# Editing an antibody Fv against RidA

The starting design is an antibody Fv with no reliably predicted position on its target, the bacterial enamine deaminase RidA. All structures and outcomes here are computed, and none has been measured.

Target: MPEIIKVKSGNLTEETSSYSRLVVAGDTIYVSNTAGRNYVTRELPEDVAGQARQALKNIEGALASVGASLRDVVRIRIFVPDRQDKEIVNRIIGETFKGIDPANTTLCTPLGKLELKVEFEVTAYRRRKPDEPEHRFAITLG

Starting design: VH: QITLKESGPTLVKPTQTLTLTCTVSGFSLTGYNVHWIRQPPGKALEWLGVIGGLQWAYYNAAFMSRLTITKDNSKNQVVLTMNNMDPVDTATYYCARGQGYNVALDYWGQGTLVTVSS VL: DIQMTQSPSSLSASVGDRVTITCKASQDIRRGLAWYQQKPGKAPKLLIYDASSRQTGVPDRFSGSGYGTDFTFTISSLQPEDIATYFCQQAIFLPFTFGQGTKLEIK

Modelled complex:
Amino acid sequence: MPEIIKVKSGNLTEETSSYSRLVVAGDTIYVSNTAGRNYVTRELPEDVAGQARQALKNIEGALASVGASLRDVVRIRIFVPDRQDKEIVNRIIGETFKGIDPANTTLCTPLGKLELKVEFEVTAYRRRKPDEPEHRFAITLG
Amino acid sequence: QITLKESGPTLVKPTQTLTLTCTVSGFSLTGYNVHWIRQPPGKALEWLGVIGGLQWAYYNAAFMSRLTITKDNSKNQVVLTMNNMDPVDTATYYCARGQGYNVALDYWGQGTLVTVSS
Amino acid sequence: DIQMTQSPSSLSASVGDRVTITCKASQDIRRGLAWYQQKPGKAPKLLIYDASSRQTGVPDRFSGSGYGTDFTFTISSLQPEDIATYFCQQAIFLPFTFGQGTKLEIK
């Protein structure tokens, strides 16, 4: 049976709303939707670019808590309420995941509070071997 | 070829601040975590902390009040700063690369011995 | 923090002998255990990760096994160049923690 690990960050809402910072199920790591609020200082950057960078940093920390890193991310889902912010968020994602190239979903959708301008959900997959090769192919779609 | 190399002072006086630099080659710091570990003479390895490519950092609780790890991806450098050094902090200090879930520290620097004495 | 306890603390054996070192974790770490070799004056070198997987370039005389809390490292036929101290480490949860080491000497 696949092993299950649940990691919490100490954030009170994880207890009151019954969720984990991340869940490991076998080789797959599911990171909860993550906003750009600093977990230590509680600061939230005013602009979407600042929030995006902080959210990715928060995700990196969550992954690191179970020995994983951004290179392990295979899927990212992007939630950005304002359609006009989509391009700058996608550019930040492109810079951050250059060479990692996860599957990507972008949605323009409201978030839980008006000041939240972006959140990310990532799925990571652990590698059993540190030097395991990654296979890359180019295809043409009609 | 993947390499890590520690550099900095080899002698530090009590109460002074230690600064060590880990210079990496052969991989991008953006996608990997870098850890600092020390080994007092004749003793076990002690894990000090980790920093990610986006500068998320986590420190061993025993050291967190005086330990800071930073990085400059453009210079391929990770910097350890440890305040208020004491003779018990005499150790060989290593930087090492972390990779993936259940994957240990796959590449280590050669280490640098730091002696703390009057 | 997860405590890692190695046994024995030192060991002397002859070339060709089978050598076994054990490591016990204070809580379940599943297969998240690594073994390192450290020769005098040198940095540790990763031999085994994920409890039983050999790192690239490591001879097949080195092996590891275990799951949960009890782990074993084995050298199937000891060679003169295997003189070193061997460490286990849990590599699954921060903070990473290490065993105290096993010093291996050749008779």
């Amino acid at each position: 049976m696949p092993e299950i690990i649940k990691v919490k960050s100490g954030n009170l809402t994880e207890e009151t709303s019954s969720y984990s910072r991340l869940v490991v199920a076998g080789d797959t790591i599911y990171v909860s939707n993550t906003a750009g609020r600093n977990y230590v200082t509680r600061e939230l950057p005013e602009d979407v670019a600042g929030q995006a960078r902080q959210a990715l940093k928060n995700i990196e920390g969550a992954l690191a808590s179970v020995g994983a890193s951004l290179r392990d991310v295979v899927r990212i889902r992007i939630f950005v309420p304002d359609r006009q912010d989509k391009e700058i968020v996608n550019r930040i994602i492109g810079e951050t995941f250059k060479g990692i190239d996860p599957a990507n979903t972008t949605l323009c959708t409201p978030l839980g509070k008006l000041e939240l301008k972006v959140e990310f959900e990532v799925t990571a997959y652990r590698r059993r071997k540190p030097d395991e090769p990654e296979h890359r192919f180019a295809i043409t779609l009609g | 070829q993947i390499t890590l190399k520690e550099s900095g002072p080899t002698l530090v006086k009590p109460t002074q601040t230690l600064t060590l630099t880990c210079t990496v080659s052969g991989f991008s710091l953006t996608g990997y975590n870098v850890h600092w570990i020390r080994q007092p003479p004749g003793k076990a390895l002690e894990w000090l902390g980790v920093i990610g490519g986006l500068q998320w950092a986590y420190y061993n609780a025993a050291f967190m009040s005086r330990l800071t790890i930073t990085k400059d991806n453009s210079k391929n450098q990770v910097v350890l700063t440890m305040n208020n050094m004491d003779p018990v902090d005499t150790a060989t200090y290593y930087c090492a690369r972390g990779q993936g879930y259940n994957v240990a520290l796959d590449y280590w620097g050669q280490g640098t011995l730091v002696t703390v004495s009057s | 923090d997860i405590q890692m306890t190695q046994s024995p603390s030192s060991l002397s054996a002859s070339v060709g002998d089978r050598v076994t070192i054990t490591c016990k974790a204070s809580q379940d770490i599943r297969r998240g255990l690594a073994w390192y070799q450290q020769k005098p004056g040198k940095a540790p070198k990763l031999l085994i990760y994920d409890a039983s997987s050999r790192q690239t370039g490591v001879p097949d005389r080195f092996s590891g096994s275990g799951y949960g809390t009890d782990f074993t490292f084995t050298i199937s036929s000891l060679q003169p160049e295997d003189i070193a101290t061997y460490f286990c480490q849990q590599a699954i949860f921060l903070p990473f923690t290490f065993g105290q080491g096993t010093k291996l000497e050749i008779k």

Numbering runs sequentially along each chain. Binder residues carry VH or VL, and residues without a prefix belong to RidA. Each trial edits the best design so far, called the parent, and only edits that improve on it are carried forward.

## Trial 1: VH G52N and VL R30N

Problem: Asparagine replaces a CDR-H2 glycine and a CDR-L1 arginine, both with unknown contacts. Is the Fv predicted to bind better with these edits?

Solution: No, worse. Neither design can be placed reliably, so contacts cannot explain why.

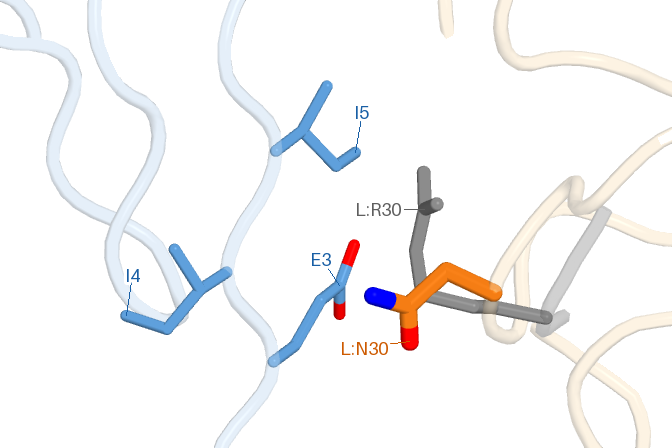
VL R30N is shown near E3, I4 and I5, with the old side chain gray, the new one orange and target residues blue. Only one of the repeated predictions is pictured each time, with dashes for its possible hydrogen bonds; the discussion ignores those that don't recur across predictions.

## Trial 2: VH G31A and VH Y32F

Problem: CDR-H1, its contacts also unknown, gains a methyl group and loses a hydroxyl. Is this variant expected to bind more tightly than the parent?

Solution: No; predicted binding is weaker. Without a dependable pose, the cause stays open.

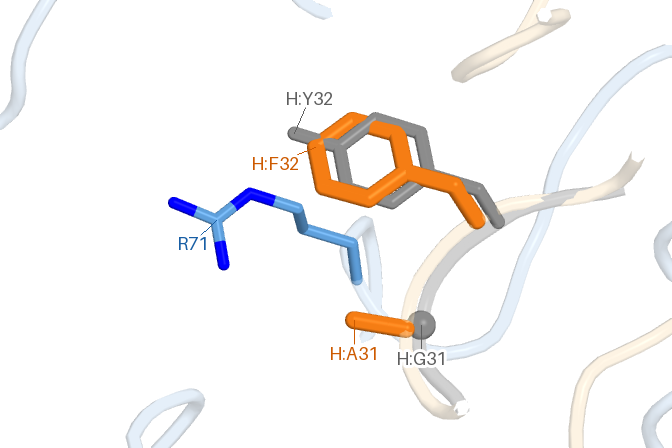
VH G31A and VH Y32F are shown with target R71.

## Trial 3: VL I92L

Problem: A CDR-L3 isoleucine with no established contacts becomes its isomer, leucine. True or false: the modelled Fv no longer binds as well as the parent.

Solution: False; it is predicted to bind better, and the edit is kept. The Fv now has a credible pose, with VL L92 against I5 on a target strand. Moving the branch away from the backbone may improve this hydrophobic fit.

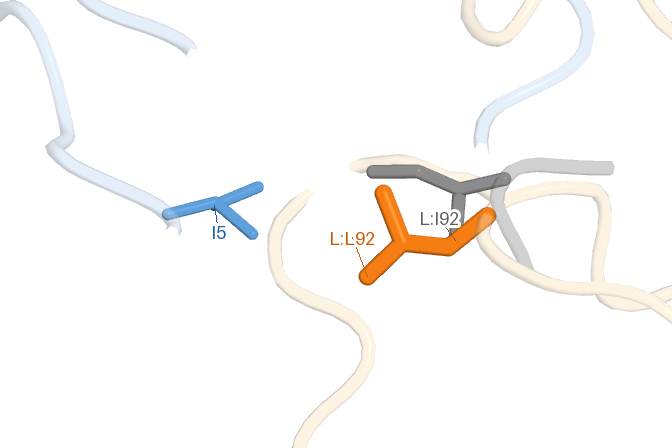
VL I92L is shown with target I5.

## Trial 4: VH G31D and VL R30F

Problem: The VH G31 backbone hydrogen-bonds to S69 and the R71 backbone. VL R30 lies against E3 and I5, forming a salt bridge with E3. Is this variant a stronger predicted binder than the parent, or a weaker one?

Solution: A much weaker one, with no reliable pose. Both edits make the binder more negative, but their effects cannot be separated here.

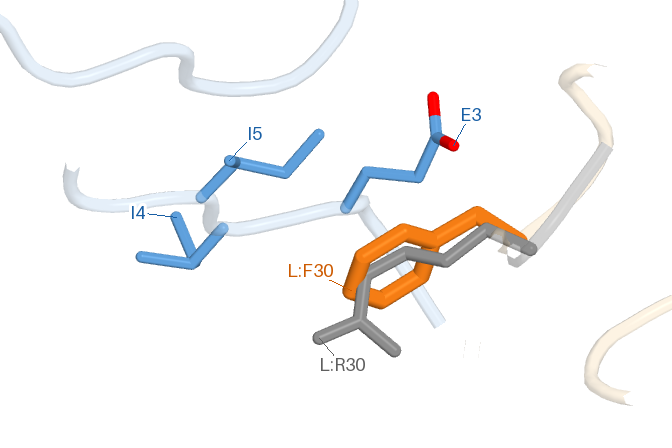
VL R30F is shown with target E3, I4 and I5.

## Trial 5: VH Q55Y

Problem: VH Q55 in CDR-H2 grazes K57 and E60 on a target helix. Suppose tyrosine were there. Would the Fv become a poorer predicted binder?

Solution: Yes, a poorer one, and its placement becomes uncertain. A rigid ring may fit beside this charged surface less easily than flexible glutamine.

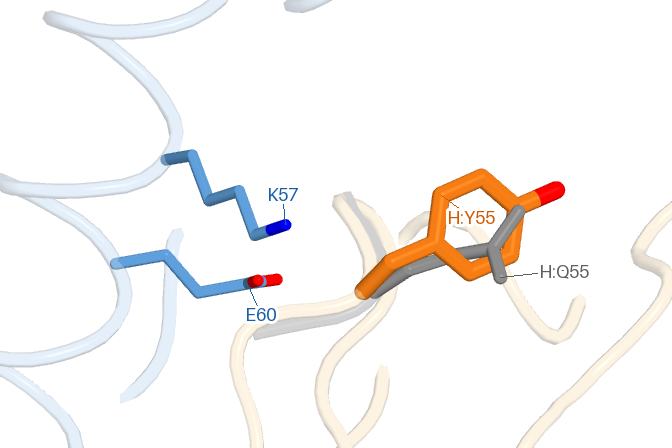
VH Q55Y is shown with target K57 and E60.

## Trial 6: VH V103L and VL R30F

Problem: VH V103 in CDR-H3 rests on P130, while VL R30 pairs with E3 and touches I5. Is binding predicted to be better with these edits?

Solution: Yes, far better, and both are kept. VH L103 reaches R126, and VL F30 covers E3 and I5. The salt bridge from VL position 30 goes, as do the hydrogen bond and packing between VL Y67 and E3. Better nonpolar packing may outweigh these losses, though neither edit can be credited alone.

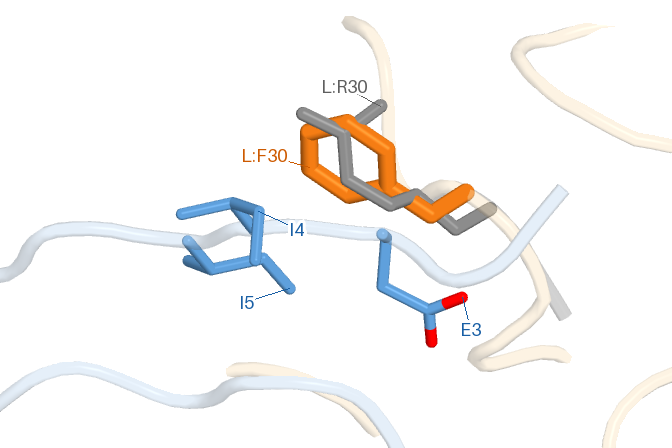
VL R30F is shown with target E3, I4 and I5.

## Trial 7: VH N33F and VH W56Y

Problem: VH N33 in CDR-H1 hydrogen-bonds to the A68 backbone. VH W56 in CDR-H2 spans helix residues K57, E60, G61 and A64, its backbone bonding to E60. Is this variant expected to bind more tightly?

Solution: No; predicted binding is far weaker, with no settled pose. Phenylalanine cannot make asparagine's hydrogen bond, and tyrosine offers less surface than tryptophan. Either could matter.

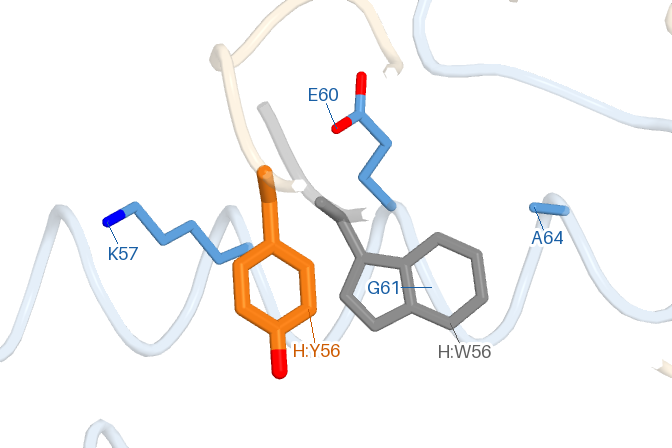
VH W56Y is shown with target K57, E60, G61 and A64.

## Trial 8: VH Y101F and VH L103T

Problem: In CDR-H3, VH Y101 nestles against V24, V66 and R126, hydrogen-bonding to E3 and, through its backbone, to R126. VH L103 also touches R126. True or false: the modelled variant binds less well than the parent.

Solution: True, far less well in the prediction. VH F101 keeps the packing but loses the hydrogen bonds, and VH T103 meets P130 instead of R126. A looser hold on E3 and R126 is the likely cost.

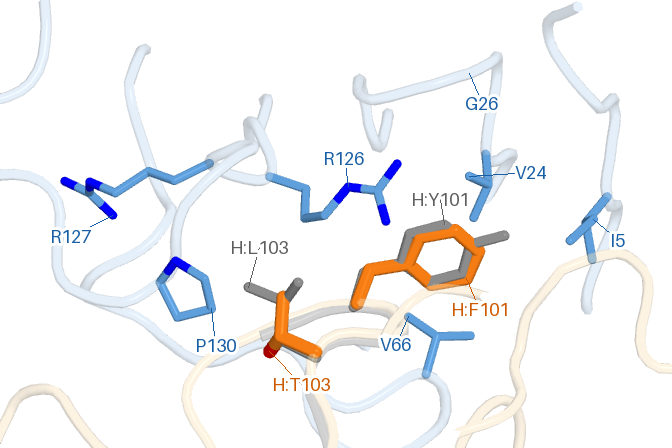
VH Y101F and VH L103T are shown with target residues including V24, V66, R126 and P130.

## Trial 9: VH W56N and VH Y101H

Problem: VH W56 covers the helix around G61, and VH Y101 sits among V24, V66 and R126. Which better describes the variant: a stronger predicted binder or a weaker one?

Solution: A far weaker one that cannot be placed reliably. Smaller, more polar side chains probably cover these surfaces poorly.

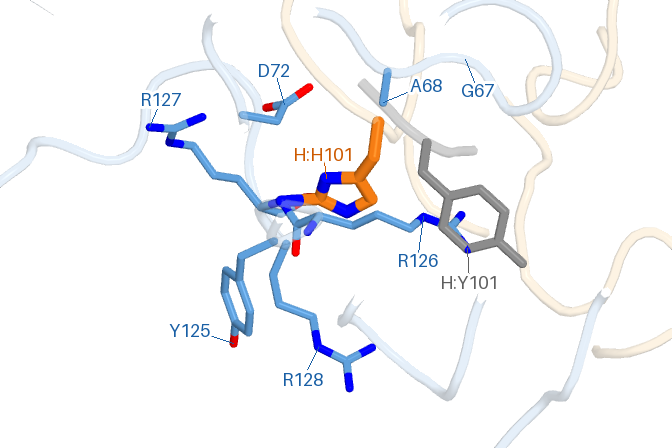
VH Y101H is shown with target residues including G67, A68, D72 and R126.

## Trial 10: VH G31D and VL R31N

Problem: The VH G31 backbone bonds to S69. VL R31 in CDR-L1 forms a salt bridge with E3 but lies near the positive R126. Suppose both edits were present. Would predicted binding be poorer?

Solution: Yes, much poorer, and the pose is uncertain. Losing the salt bridge may hurt, as may the aspartate shared with trial 4.

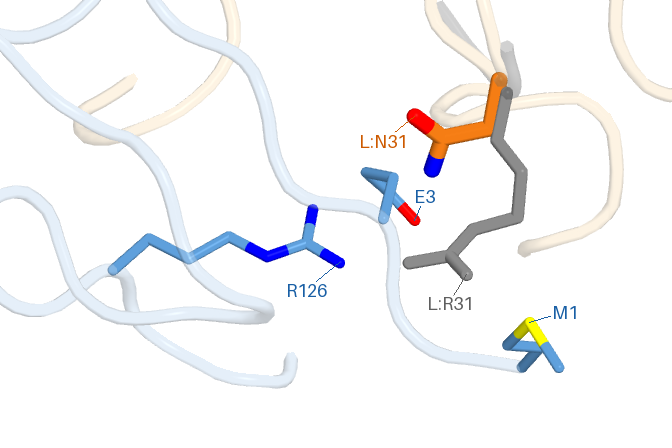
VL R31N is laid onto the parent's pose beside target M1, E3 and R126.

## Trial 11: VH G100R and VL Q55V

Problem: VH G100 in CDR-H3 hydrogen-bonds to G67, backbone to backbone, while VL Q55 in CDR-L2 brushes P130. Does the modelled Fv bind better with these edits?

Solution: No, far worse, with no trustworthy pose. Such closely paired backbones may leave no room for arginine, although the valine could contribute.

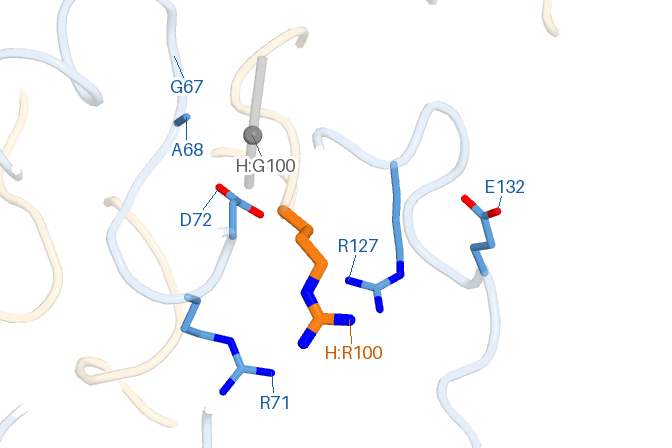
VH G100R is shown with target residues including G67, A68, R71 and D72.

## Trial 12: VH W56Q and VL L94N

Problem: VH W56 shares its target helix with VL L94 of CDR-L3, which touches A64 and S65 and bonds to S65 backbone to backbone. Is this variant expected to bind more tightly?

Solution: No; predicted binding is far weaker, and no clear pose emerges. Both edits exchange hydrophobic groups for amides, suggesting that this helix prefers nonpolar cover.

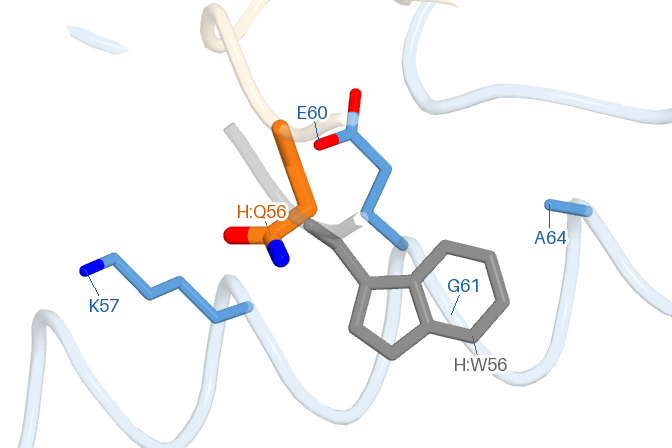
VH W56Q is shown with target K57, E60, G61 and A64.

## Trial 13: VH G31D and VH N33K

Problem: VH G31 and VH N33 hydrogen-bond to the target loop at S69 and A68, respectively. True or false: with these edits, predicted binding falls short of the parent's.

Solution: True, by a wide margin, and the Fv's position is unresolved. Charged groups may be costly to strip of water against this loop.

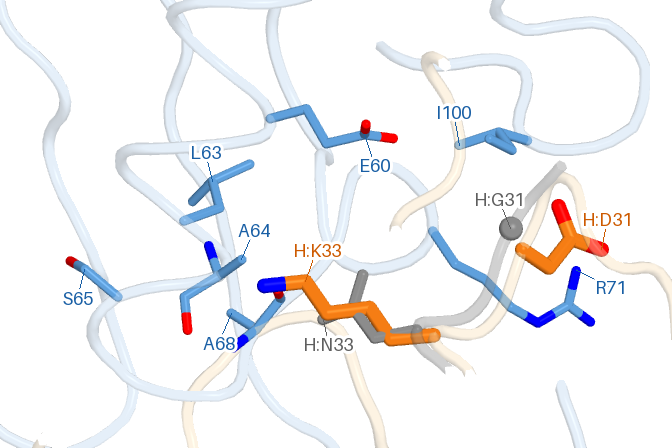
VH N33K and VH G31D are laid onto the parent's pose near target residues including E60, A64, A68 and R71.

## Trial 14: VH N102D

Problem: VH N102 in CDR-H3 only skims E3, V66 and R126. Is the aspartate variant a stronger predicted binder or a weaker one?

Solution: A far weaker one, lacking a dependable pose. Shape hardly changes, so repulsion from E3 or burial of a charge may be responsible. The light contacts alone do not explain so large a drop.

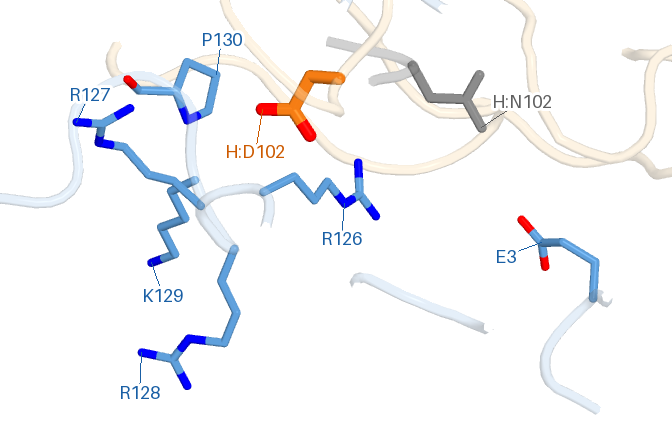
VH N102D is laid onto the parent's pose near target E3 and R126 through P130.

## Trial 15: VH G31Y and VL F93I

Problem: VH G31 offers a backbone hydrogen bond to S69, and VL F93 in CDR-L3 touches I5, V7 and V66. Suppose both were edited. Would the Fv become a poorer predicted binder?

Solution: No, a better one, and both edits are kept. VH Y31 retains the S69 bond, lies against R71 and I100, and hydrogen-bonds to the K98 backbone. VL I93 touches only V7, while VH Y101 picks up I5. The new tyrosine's reach plausibly helps, but no variant isolates it.

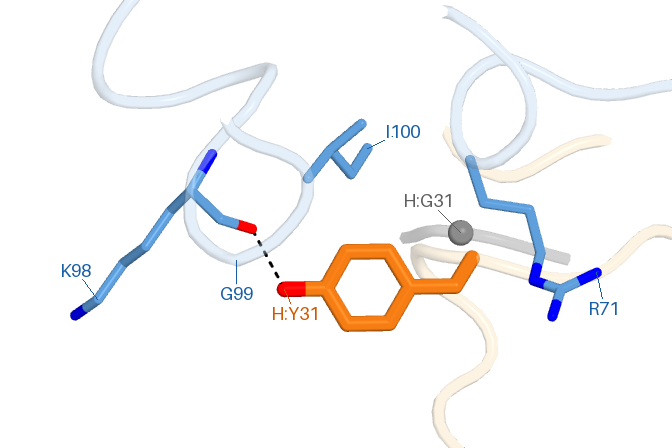
VH G31Y is shown with target R71, K98, G99 and I100.

## Trial 16: VH Q99M

Problem: VH Q99 in CDR-H3 rests on P130, and its backbone bonds to R71. Is binding predicted to be better with methionine?

Solution: No, about the same, so the parent stays. VH M99 still meets P130 but loses the R71 bond. Elsewhere, the VH Y101 backbone gains a bond to R126 and VL R31 settles against E3, which may compensate.

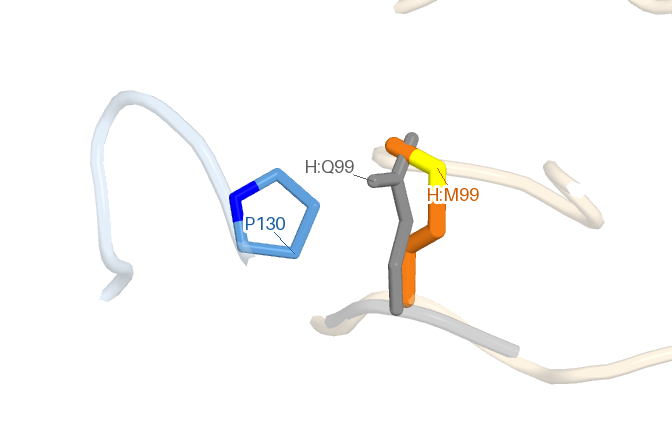
VH Q99M is shown with target P130.

## Trial 17: VH Y32G and VH L103F

Problem: VH Y32 in CDR-H1 lies against R71 and hydrogen-bonds to it, while VH L103 touches R126. Is this variant expected to bind more tightly?

Solution: No, predicted binding is essentially unchanged, and the parent stays. VH G32 merely grazes S69 and VH Q99 leaves P130, but VH F103 spreads over R126, K129 and P130. Gains and losses may cancel.

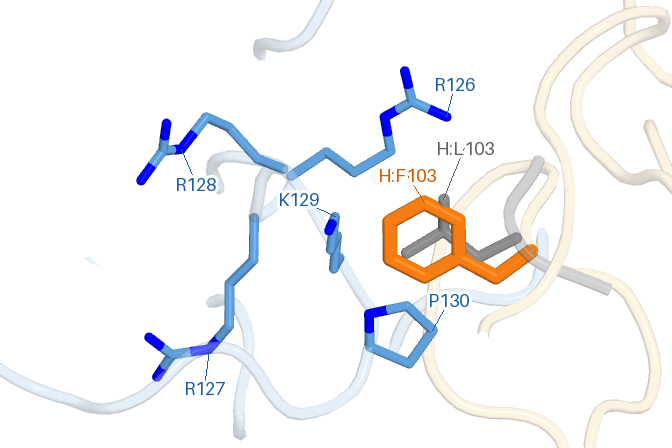
VH L103F is shown with target R126 through P130.

## The final design

The best design comes from trial 15 and is predicted to bind far better than the start. It carries VH G31Y, VH V103L, VL R30F, VL I92L and VL F93I.

Final design: VH: QITLKESGPTLVKPTQTLTLTCTVSGFSLTYYNVHWIRQPPGKALEWLGVIGGLQWAYYNAAFMSRLTITKDNSKNQVVLTMNNMDPVDTATYYCARGQGYNLALDYWGQGTLVTVSS VL: DIQMTQSPSSLSASVGDRVTITCKASQDIFRGLAWYQQKPGKAPKLLIYDASSRQTGVPDRFSGSGYGTDFTFTISSLQPEDIATYFCQQALILPFTFGQGTKLEIK

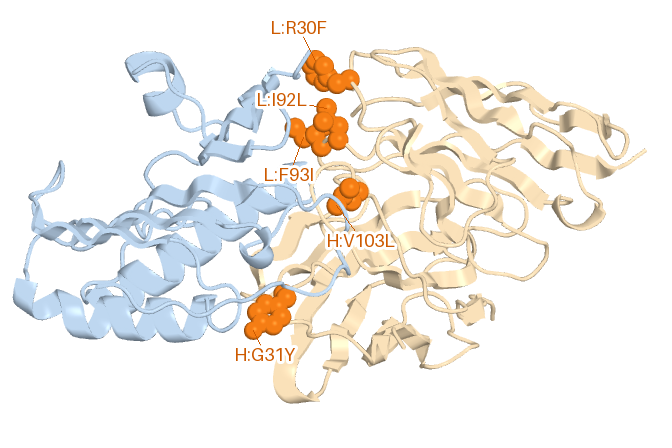
The final complex shows the target in pale blue and the binder in pale orange, with side chains that differ from the start as orange spheres.

## What RidA wants from a binder

The predictions favor hydrophobic cover for the strand bearing I5 and V7, supplied by VL F30, VL L92 and VL I93. Shape matters here, since leucine outperforms its isomer at VL position 92. The helix from K57 to S65 likewise takes large nonpolar partners in VH W56, VL L94 and the unedited VH L54.

In CDR-H3, they favor glycine at VH 100 against the G67 backbone, tyrosine at VH 101 to touch V24 and V66 while bonding to E3, and neutral asparagine at VH 102. Leucine, or perhaps phenylalanine, at VH 103 reaches R126. Nearby, VL R31 and VL D50 form salt bridges with E3 and R126, respectively. In CDR-H1, the favored VH Y31 and VH N33 hydrogen-bond to the backbone of target loops.

The predictions argue most directly against aspartate at VH 102 and tyrosine at VH 55, even though the residues they replace make little contact. Paired edits also suggest avoiding aspartate at VH 31, phenylalanine or lysine at VH 33, arginine at VH 100, and smaller replacements for VH W56 or VH Y101.